Minibinder design against a bacterial YciI family protein

The target was a bacterial protein of the YciI family, possibly a single domain of it, with this sequence: MFILISEYLKPVDEVDRFYAQHAAFLAKHYGSGRVLGSGRRNPPSGGIILAKGESRREIEEIFREDPFVMNDCARYSIFEFNPNPPPRRQPQLDDWLNAPVSGDEGGQSKGANDGDR

The starting binder was an 82-residue miniprotein: MYKKIVEESKEILKKAGVENVEALVVMPEKGEPKYVGVIFVELDKNGNNIVSRVFAFTFKREGNELKLDQIKDEVKELLKAQ

Modelled complex:
């Protein structure tokens, strides 16, 4: 499981110009199950993203395409951690962790491939 | 009230050949942010989200109006293909 912590490299007003493109990027990864959650830091110096993946390299490659990164608005620090086993985690986290990412690796349907992305 | 920017951006998508969509207004903060976005998720024939196609429009607040500021490059390319 990964935590991505971003720092804004530009004033918030300039970053916010790309907010819709960033939201569209996140919507794809929410829809695939890659991203569990995200939000702006308080104070608004950057953001935080909770994601799953097979490796740090996979996460780095995906989030290089974030419009905030592509437009030099933010940079990520990426932290991998292993969630504690039950009972020291909520069942909803297990549900998300155990669900495959749609269209990338090990799709839910064993006989169907969602390759028409 | 953001109905106007949703309608404006939806008409642009229609001209680009994309009609079966669901709109979401996105804002970086509550109140009257300088930038307001509209994103569209394309739907299949059953009304399910086709997550692979998400389109974004950025509107800049100028006084009491929201004016189109940016269109995602994918939309521009679809318009050229028309």
């Amino acid at each position: 499981m990964f935590i991505l912590i971003s720092e804004y490299l530009k004033p918030v007003d300039e970053v916010d110009r790309f907010y819709a493109q960033h939201a569209a990027f996140l919507a794809k990864h929410y829809g695939s199950g890659r991203v569990l959650g995200s939000g702006r830091r308080n104070p608004p110096s950057g953001g935080i993203i909770l994601a799953k993946g097979e490796s740090r390299r996979e996460i780095e490659e995906i989030f290089r395409e974030d419009p905030f990164v592509m437009n030099d608005c933010a940079r990520y620090s990426i932290f991998e951690f292993n969630p504690n086993p039950p009972p020291r985690r909520q069942p909803q986290l297990d549900d998300w962790l155990n669900a495959p990412v749609s269209g990338d690796e090990g799709g839910q349907s064993k006989g169907a491939n969602d390759g028409d992305r | 009230m953001y109905k106007k920017i949703v309608e404006e951006s939806k008409e642009i998508l229609k001209k680009a050949g994309v009609e079966n969509v669901e709109a979401l207004v996105v804002m970086p903060e509550k109140g009257e942010p300088k930038y307001v976005g509209v994103i569209f998720v394309e739907l299949d024939k059953n009304g399910n989200n086709i997550v692979s196609r998400v389109f974004a429009f950025t509107f800049k607040r100028e006084g009491n109006e929201l004016k189109l500021d940016q269109i995602k490059d994918e939309v521009k390319e679809l318009l050229k293909a028309q």

The site lay mainly along a helical stretch of the target, where the small side chains of A20, A23 and A24 sat between D16, R17 and Y19 at one end and K28 at the other. The binder met it with strands and their connecting loops. All structures here were modeled, and the effects on binding are computed estimates that no experiment has tested. Each design was made from, and compared with, the working design, meaning the best one up to that point. Substitutions always refer to the binder.

Design 1. S52D changed a loop serine that only grazed target K28. Predicted binding was stronger, and this became the working design. D52 also just brushed K28, while binder M27 lost its backbone hydrogen bond to target Y19. Attraction to the lysine was conceivable, but no salt bridge formed, and the contacts did not explain the gain.

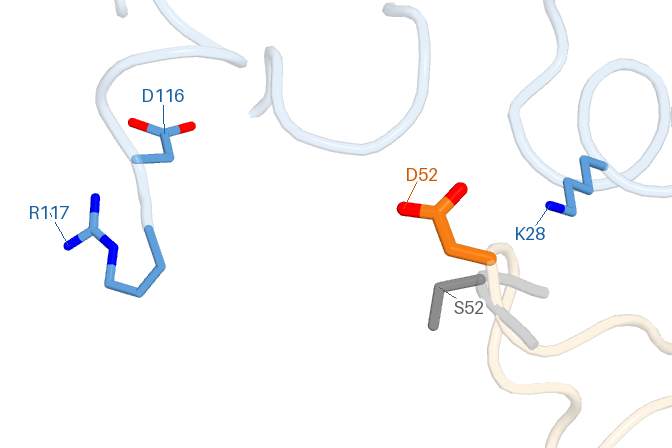
S52D with target K28, D116 and R117, showing the old side chain in gray, the new one in orange and target residues in blue. The close-ups each come from a single predicted structure, whose polar contacts are dashed; the discussion ignores those that don't recur across predictions.

Design 2. Y35H replaced a second-strand tyrosine that lay against target D16 and R17. The calculation disfavored it. H35 kept both contacts and hydrogen-bonded to the backbone of target D13, while binder Q70 traded its packing on target R17 for a hydrogen bond to that residue's backbone. The smaller ring may have covered the two charged side chains less well.

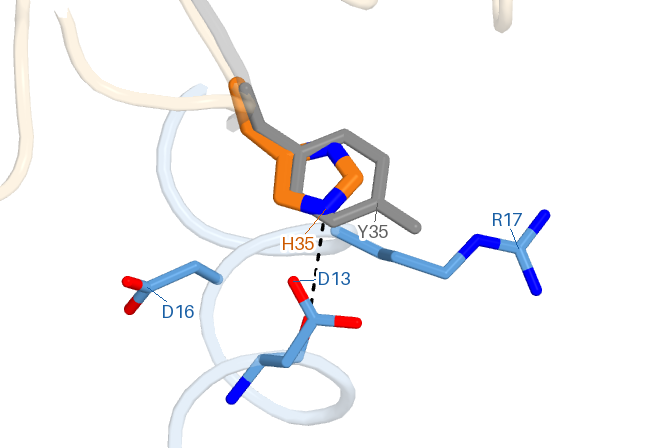
Y35H with target D13, D16 and R17.

Design 3. Y35L+Q70M+E74Q altered the same tyrosine, a fourth-strand glutamine that packed on target R17 and hydrogen-bonded to Q21, and a helix glutamate at the fringe of target K28. The result was a large predicted loss. The binder could not be placed reliably, so there were no new contacts to interpret. Losing the aromatic ring may have contributed, but no substitution was isolated.

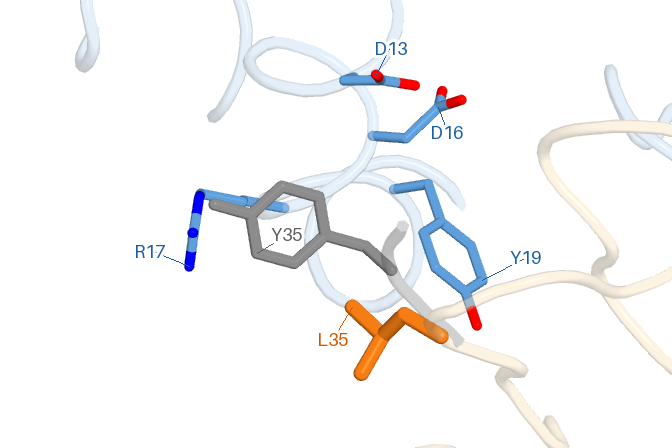
Y35L with target D13, D16, R17 and Y19.

Design 4. D52E lengthened the loop aspartate that lightly touched target K28. Predicted binding was essentially unchanged, and D52 stayed. The glutamate remained marginal to K28, and binder Q70 gained a hydrogen bond to the backbone of target R17. Extra reach seemed to offer little here.

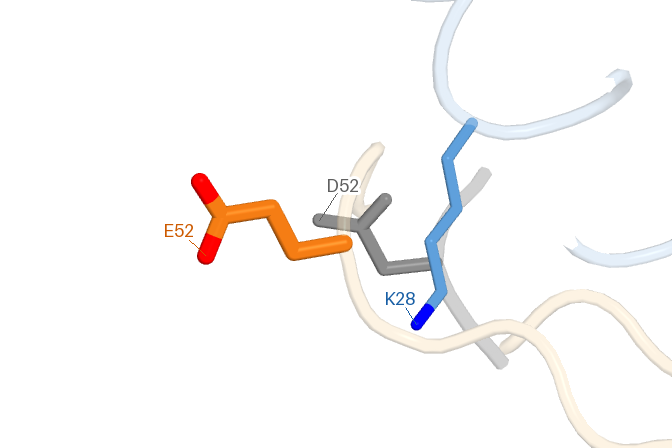
D52E with target K28.

Design 5. M27K+N49K+Q70M changed a loop methionine that grazed target Y19, a loop asparagine with no consistent target contact, and the glutamine on target R17 and Q21. It scored above the working design, and all three substitutions were carried forward. M70 gave up the hydrogen bond to Q21 but packed on target R17 and F18, while K27 and K49 only brushed target Y19 and A112, respectively. Methionine's flexible, nonpolar chain plausibly suited the arginine stem and phenylalanine ring, although its share of the gain could not be separated.

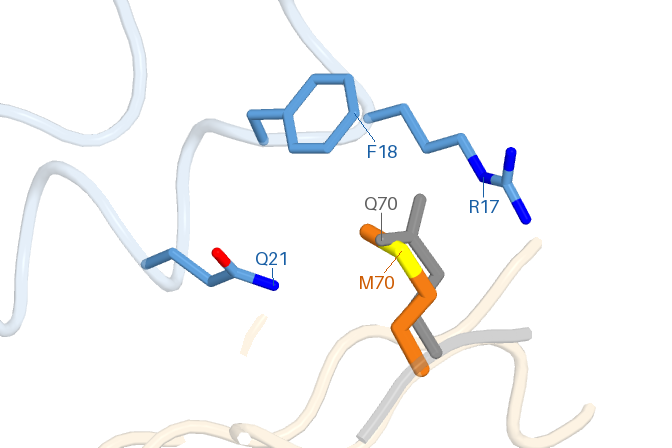
Q70M with target R17, F18 and Q21.

Design 6. I39L+A56G+E74Q involved a second-strand isoleucine on target A24, a third-strand alanine on target A20 and Q21, and the glutamate near target K28. The combination was expected to reduce affinity sharply. The binder shifted, with L39 touching target A23 and A24, Q74 still at the edge of K28, and G56 making no lasting contact. Glycine removed a packing methyl group and tends to destabilize strands, making it a plausible but unproven cause.

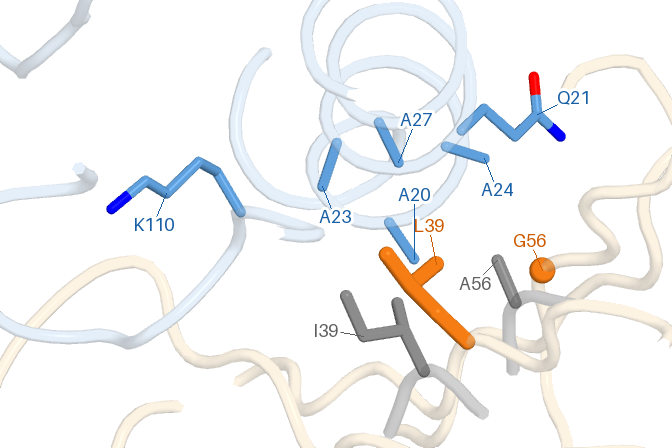
I39L and A56G with target A20, Q21, A23, A24 and A27.

Design 7. Y35I+V54P+F57L replaced the tyrosine on target D16 and R17, a third-strand valine on target A24 and K28, and a phenylalanine that skimmed target A20. Predicted binding was much weaker. P54 kept the valine's partners and L57 stayed peripheral, but I35 reached only D16. The binder moved, taking its V26 off target A20 and its M70 off target R17 and F18. Proline, which lacks a backbone NH, may have distorted the strand, and the missing ring may have added to the cost.

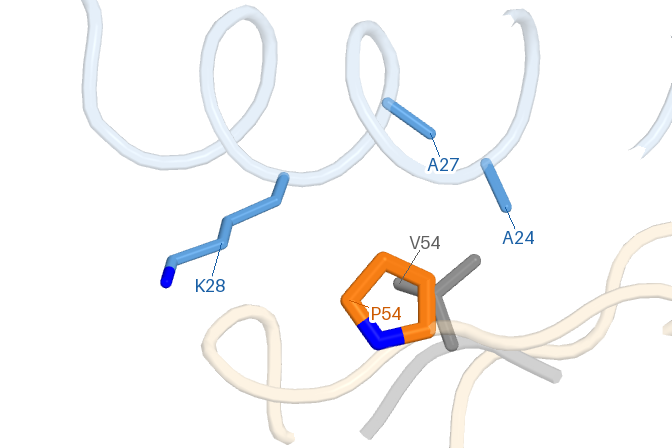
V54P with target A24, A27 and K28.

Design 8. P28Q+Y35H+D69Y changed a loop proline on target D16 and Y19, the tyrosine on target D16 and R17, and the fourth-strand aspartate salt-bridged to R17. It scored far below the working design. Q28 left D16, packing on target Y19 and R40 and hydrogen-bonding to the latter, while H35 retained the tyrosine's partners. Y69 packed on and hydrogen-bonded to R17, but binder M70 lost that contact. The new hydrogen bonds apparently could not offset losing the charge pair and the rigid proline, on top of the already disfavored Y35H.

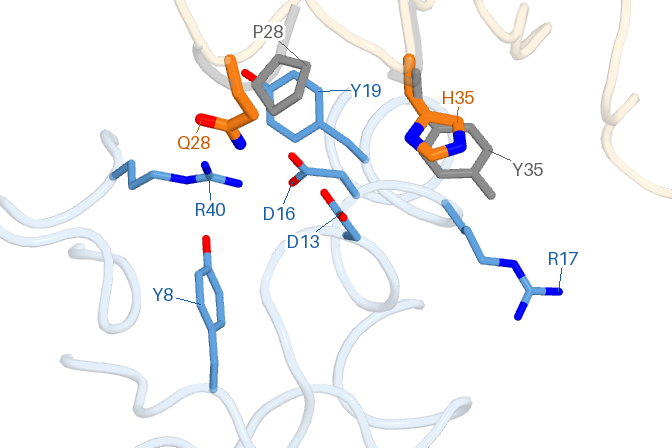
P28Q and Y35H with target D13, D16, R17, Y19 and R40.

Design 9. V26W+D69W put tryptophans in place of a first-strand valine on target Y19, A20 and A23 and the aspartate paired with target R17. The calculation strongly disfavored the pair and gave no dependable binding arrangement. Crowding against the helix at position 26, loss of the salt bridge, or both could have been responsible.

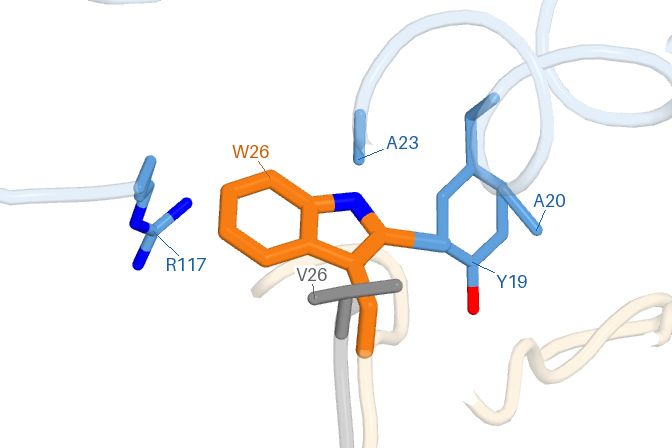
V26W with target Y19, A20 and A23.

Design 10. D52E+A56L+T58F changed the aspartate near target K28, the alanine on target A20 and Q21, and a third-strand threonine that lightly touched target R17 and A20. A large predicted loss followed, and the binder's position was uncertain. Since D52E alone had been neutral, the likelier cause was added bulk at 56, 58 or both, where the strand ran close to the helix.

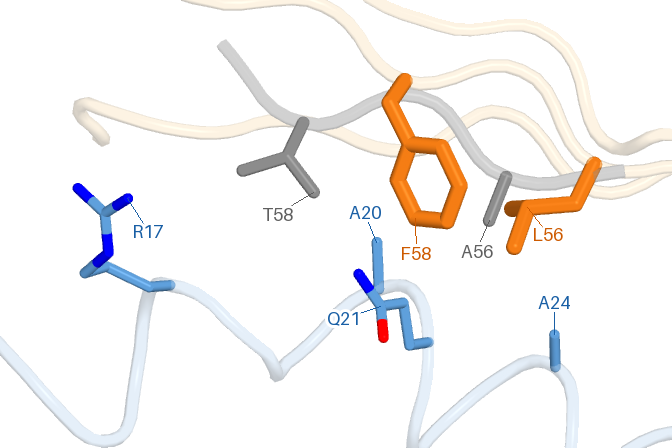
A56L and T58F with target R17, A20, Q21 and A24.

Design 11. L24N+V54W replaced a first-strand leucine without regular target contact and the valine on target A24 and K28. The pair was expected to enhance affinity, and both substitutions entered the working design. N24 stayed clear of the target, while W54 packed on target A27 and K28. As the binder resettled, its I39 reached target A20 and its T58 hydrogen-bonded to the backbone of target R17. The broad indole probably suited the alanine and lysine stem, though an indirect effect of L24N could not be excluded.

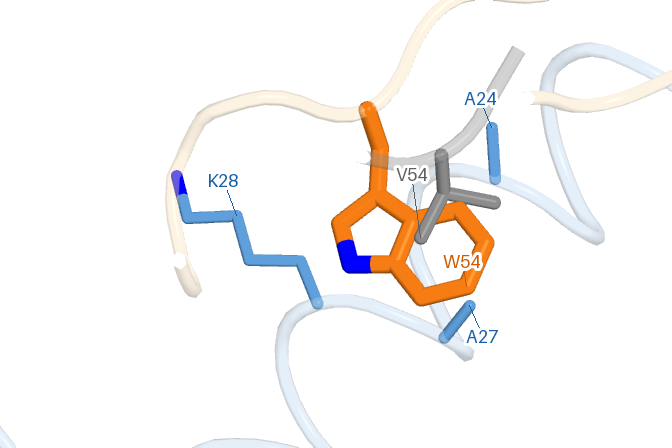
V54W with target A24, A27 and K28.

Design 12. K27M+Y35R+D69Q changed the lysine bordering target Y19, the tyrosine on target D16 and R17, and the aspartate paired with R17. Predicted binding was weaker. M27 regained its backbone hydrogen bond to Y19, and R35 kept the tyrosine's partners and hydrogen-bonded to the backbone of target D13. However, Q69 made no steady contact, and the binder shifted, losing the T58 hydrogen bond. Placing a positive charge beside R17 while removing its acidic partner probably outweighed the additions.

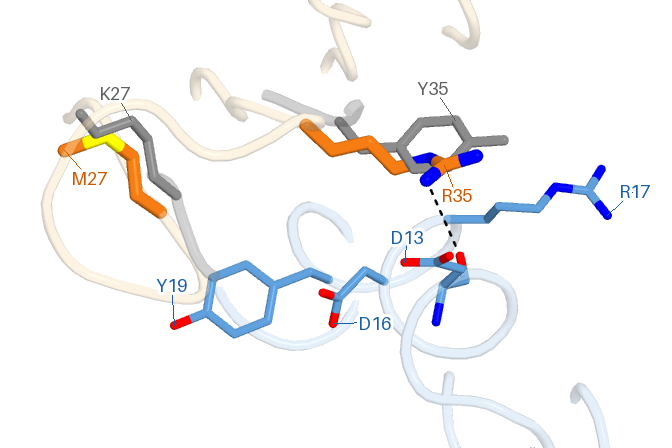
Y35R and K27M with target D13, D16, R17 and Y19.

Design 13. G37Y+D69P replaced a second-strand glycine that just touched target A20 and the aspartate that bridged to target R17. This design scored far below the working design, with no trustworthy model of the complex. A tyrosine may not have fitted against the helix, while proline removed the charge and could have disrupted the fourth strand.

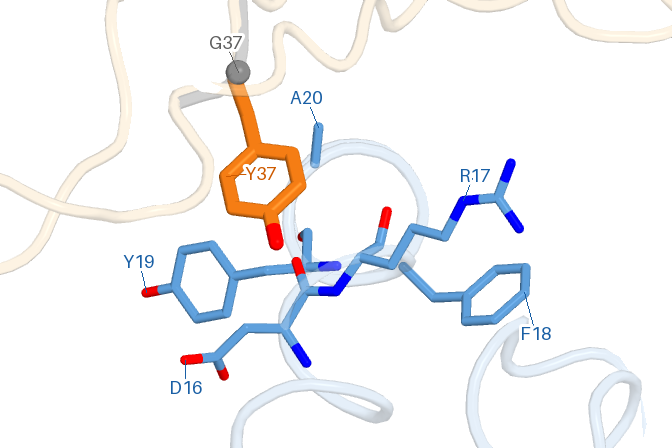
G37Y, overlaid on the working design's pose, with target D16, R17, F18, Y19 and A20.

Design 14. V26Q made a polar residue of the valine on target Y19, A20 and A23. The calculation showed no real preference, so V26 was kept. Q26 retained Y19 and A23 but not A20, while binder W54 and T58 gained packing on target A24 and R17, respectively. These small changes may have balanced out.

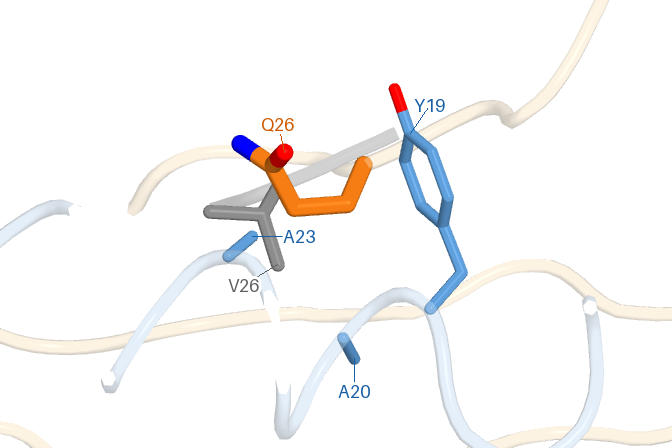
V26Q with target Y19, A20 and A23.

Design 15. D52I removed the charge from the loop aspartate at the edge of target K28. It scored about level with the working design and was not adopted. I52 barely reached K28, and binder W54 added contact with target A24. That isoleucine did as well as either acid argued against charge pairing as the explanation for design 1.

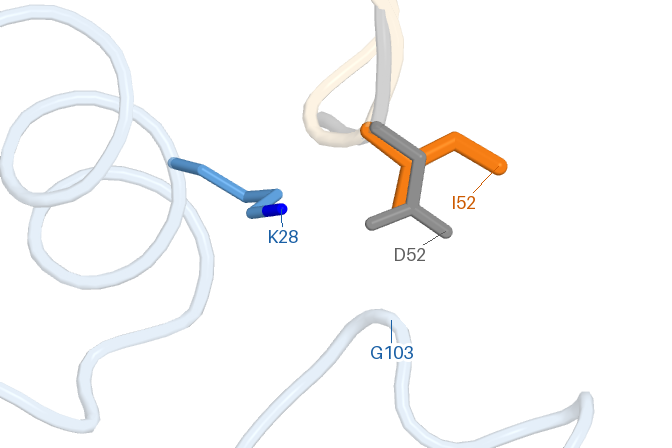
D52I with target K28 and G103.

Design 16. Y35W enlarged the aromatic side chain on target D16 and R17. There was no clear predicted gain or loss, and Y35 remained. W35 kept both contacts and hydrogen-bonded to the backbone of target D13. Binder K34 also formed a salt bridge with D13, while the T58 hydrogen bond disappeared. Alongside the histidine result, this suggested that ring size mattered more than a bond to D13.

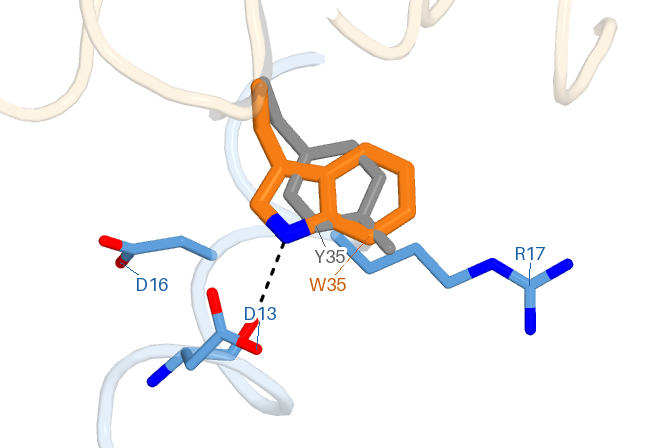
Y35W with target D13, D16 and R17.

Design 11 was the best overall, carrying L24N+M27K+N49K+S52D+V54W+Q70M. It had a confidently modeled interface and much stronger predicted binding than the starting design.

Its sequence was: MYKKIVEESKEILKKAGVENVEANVVKPEKGEPKYVGVIFVELDKNGNKIVDRWFAFTFKREGNELKLDMIKDEVKELLKAQ

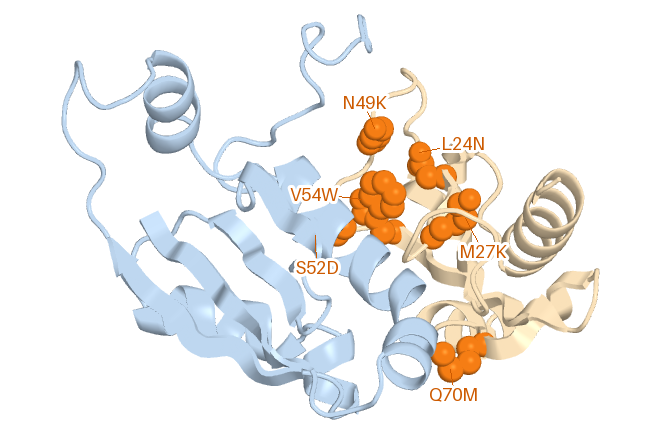
The whole final complex, with the target in pale blue, the binder in pale orange and side chains that differ from the start as orange spheres.

Overall, the predictions favored a close fit over the target's helical alanines, with larger side chains toward either end. In the middle, binder V26, I39 and A56 covered target Y19, A20, Q21, A23 and A24, and position 26 also accepted glutamine. At one end, W54 lay on target A27 and K28, with V51 on target S32 and a tolerant position 52 nearby. At the other, binder P28 packed on target D16 and Y19. Target R17 was best served by a large aromatic at binder position 35, an acid at 69, methionine at 70 (which also reached target F18), and a hydrogen bond from T58 to its backbone.

The predictions argued against bulky residues at binder positions 26, 37, 56 and 58, glycine at 56, proline in the contacting strands, a positive charge beside target R17, and loss of the D69 salt bridge. These cautions came from combined substitutions, so each was less certain than the preference for tyrosine over histidine at 35. Extra hydrogen bonds alone were a poor guide to predicted affinity.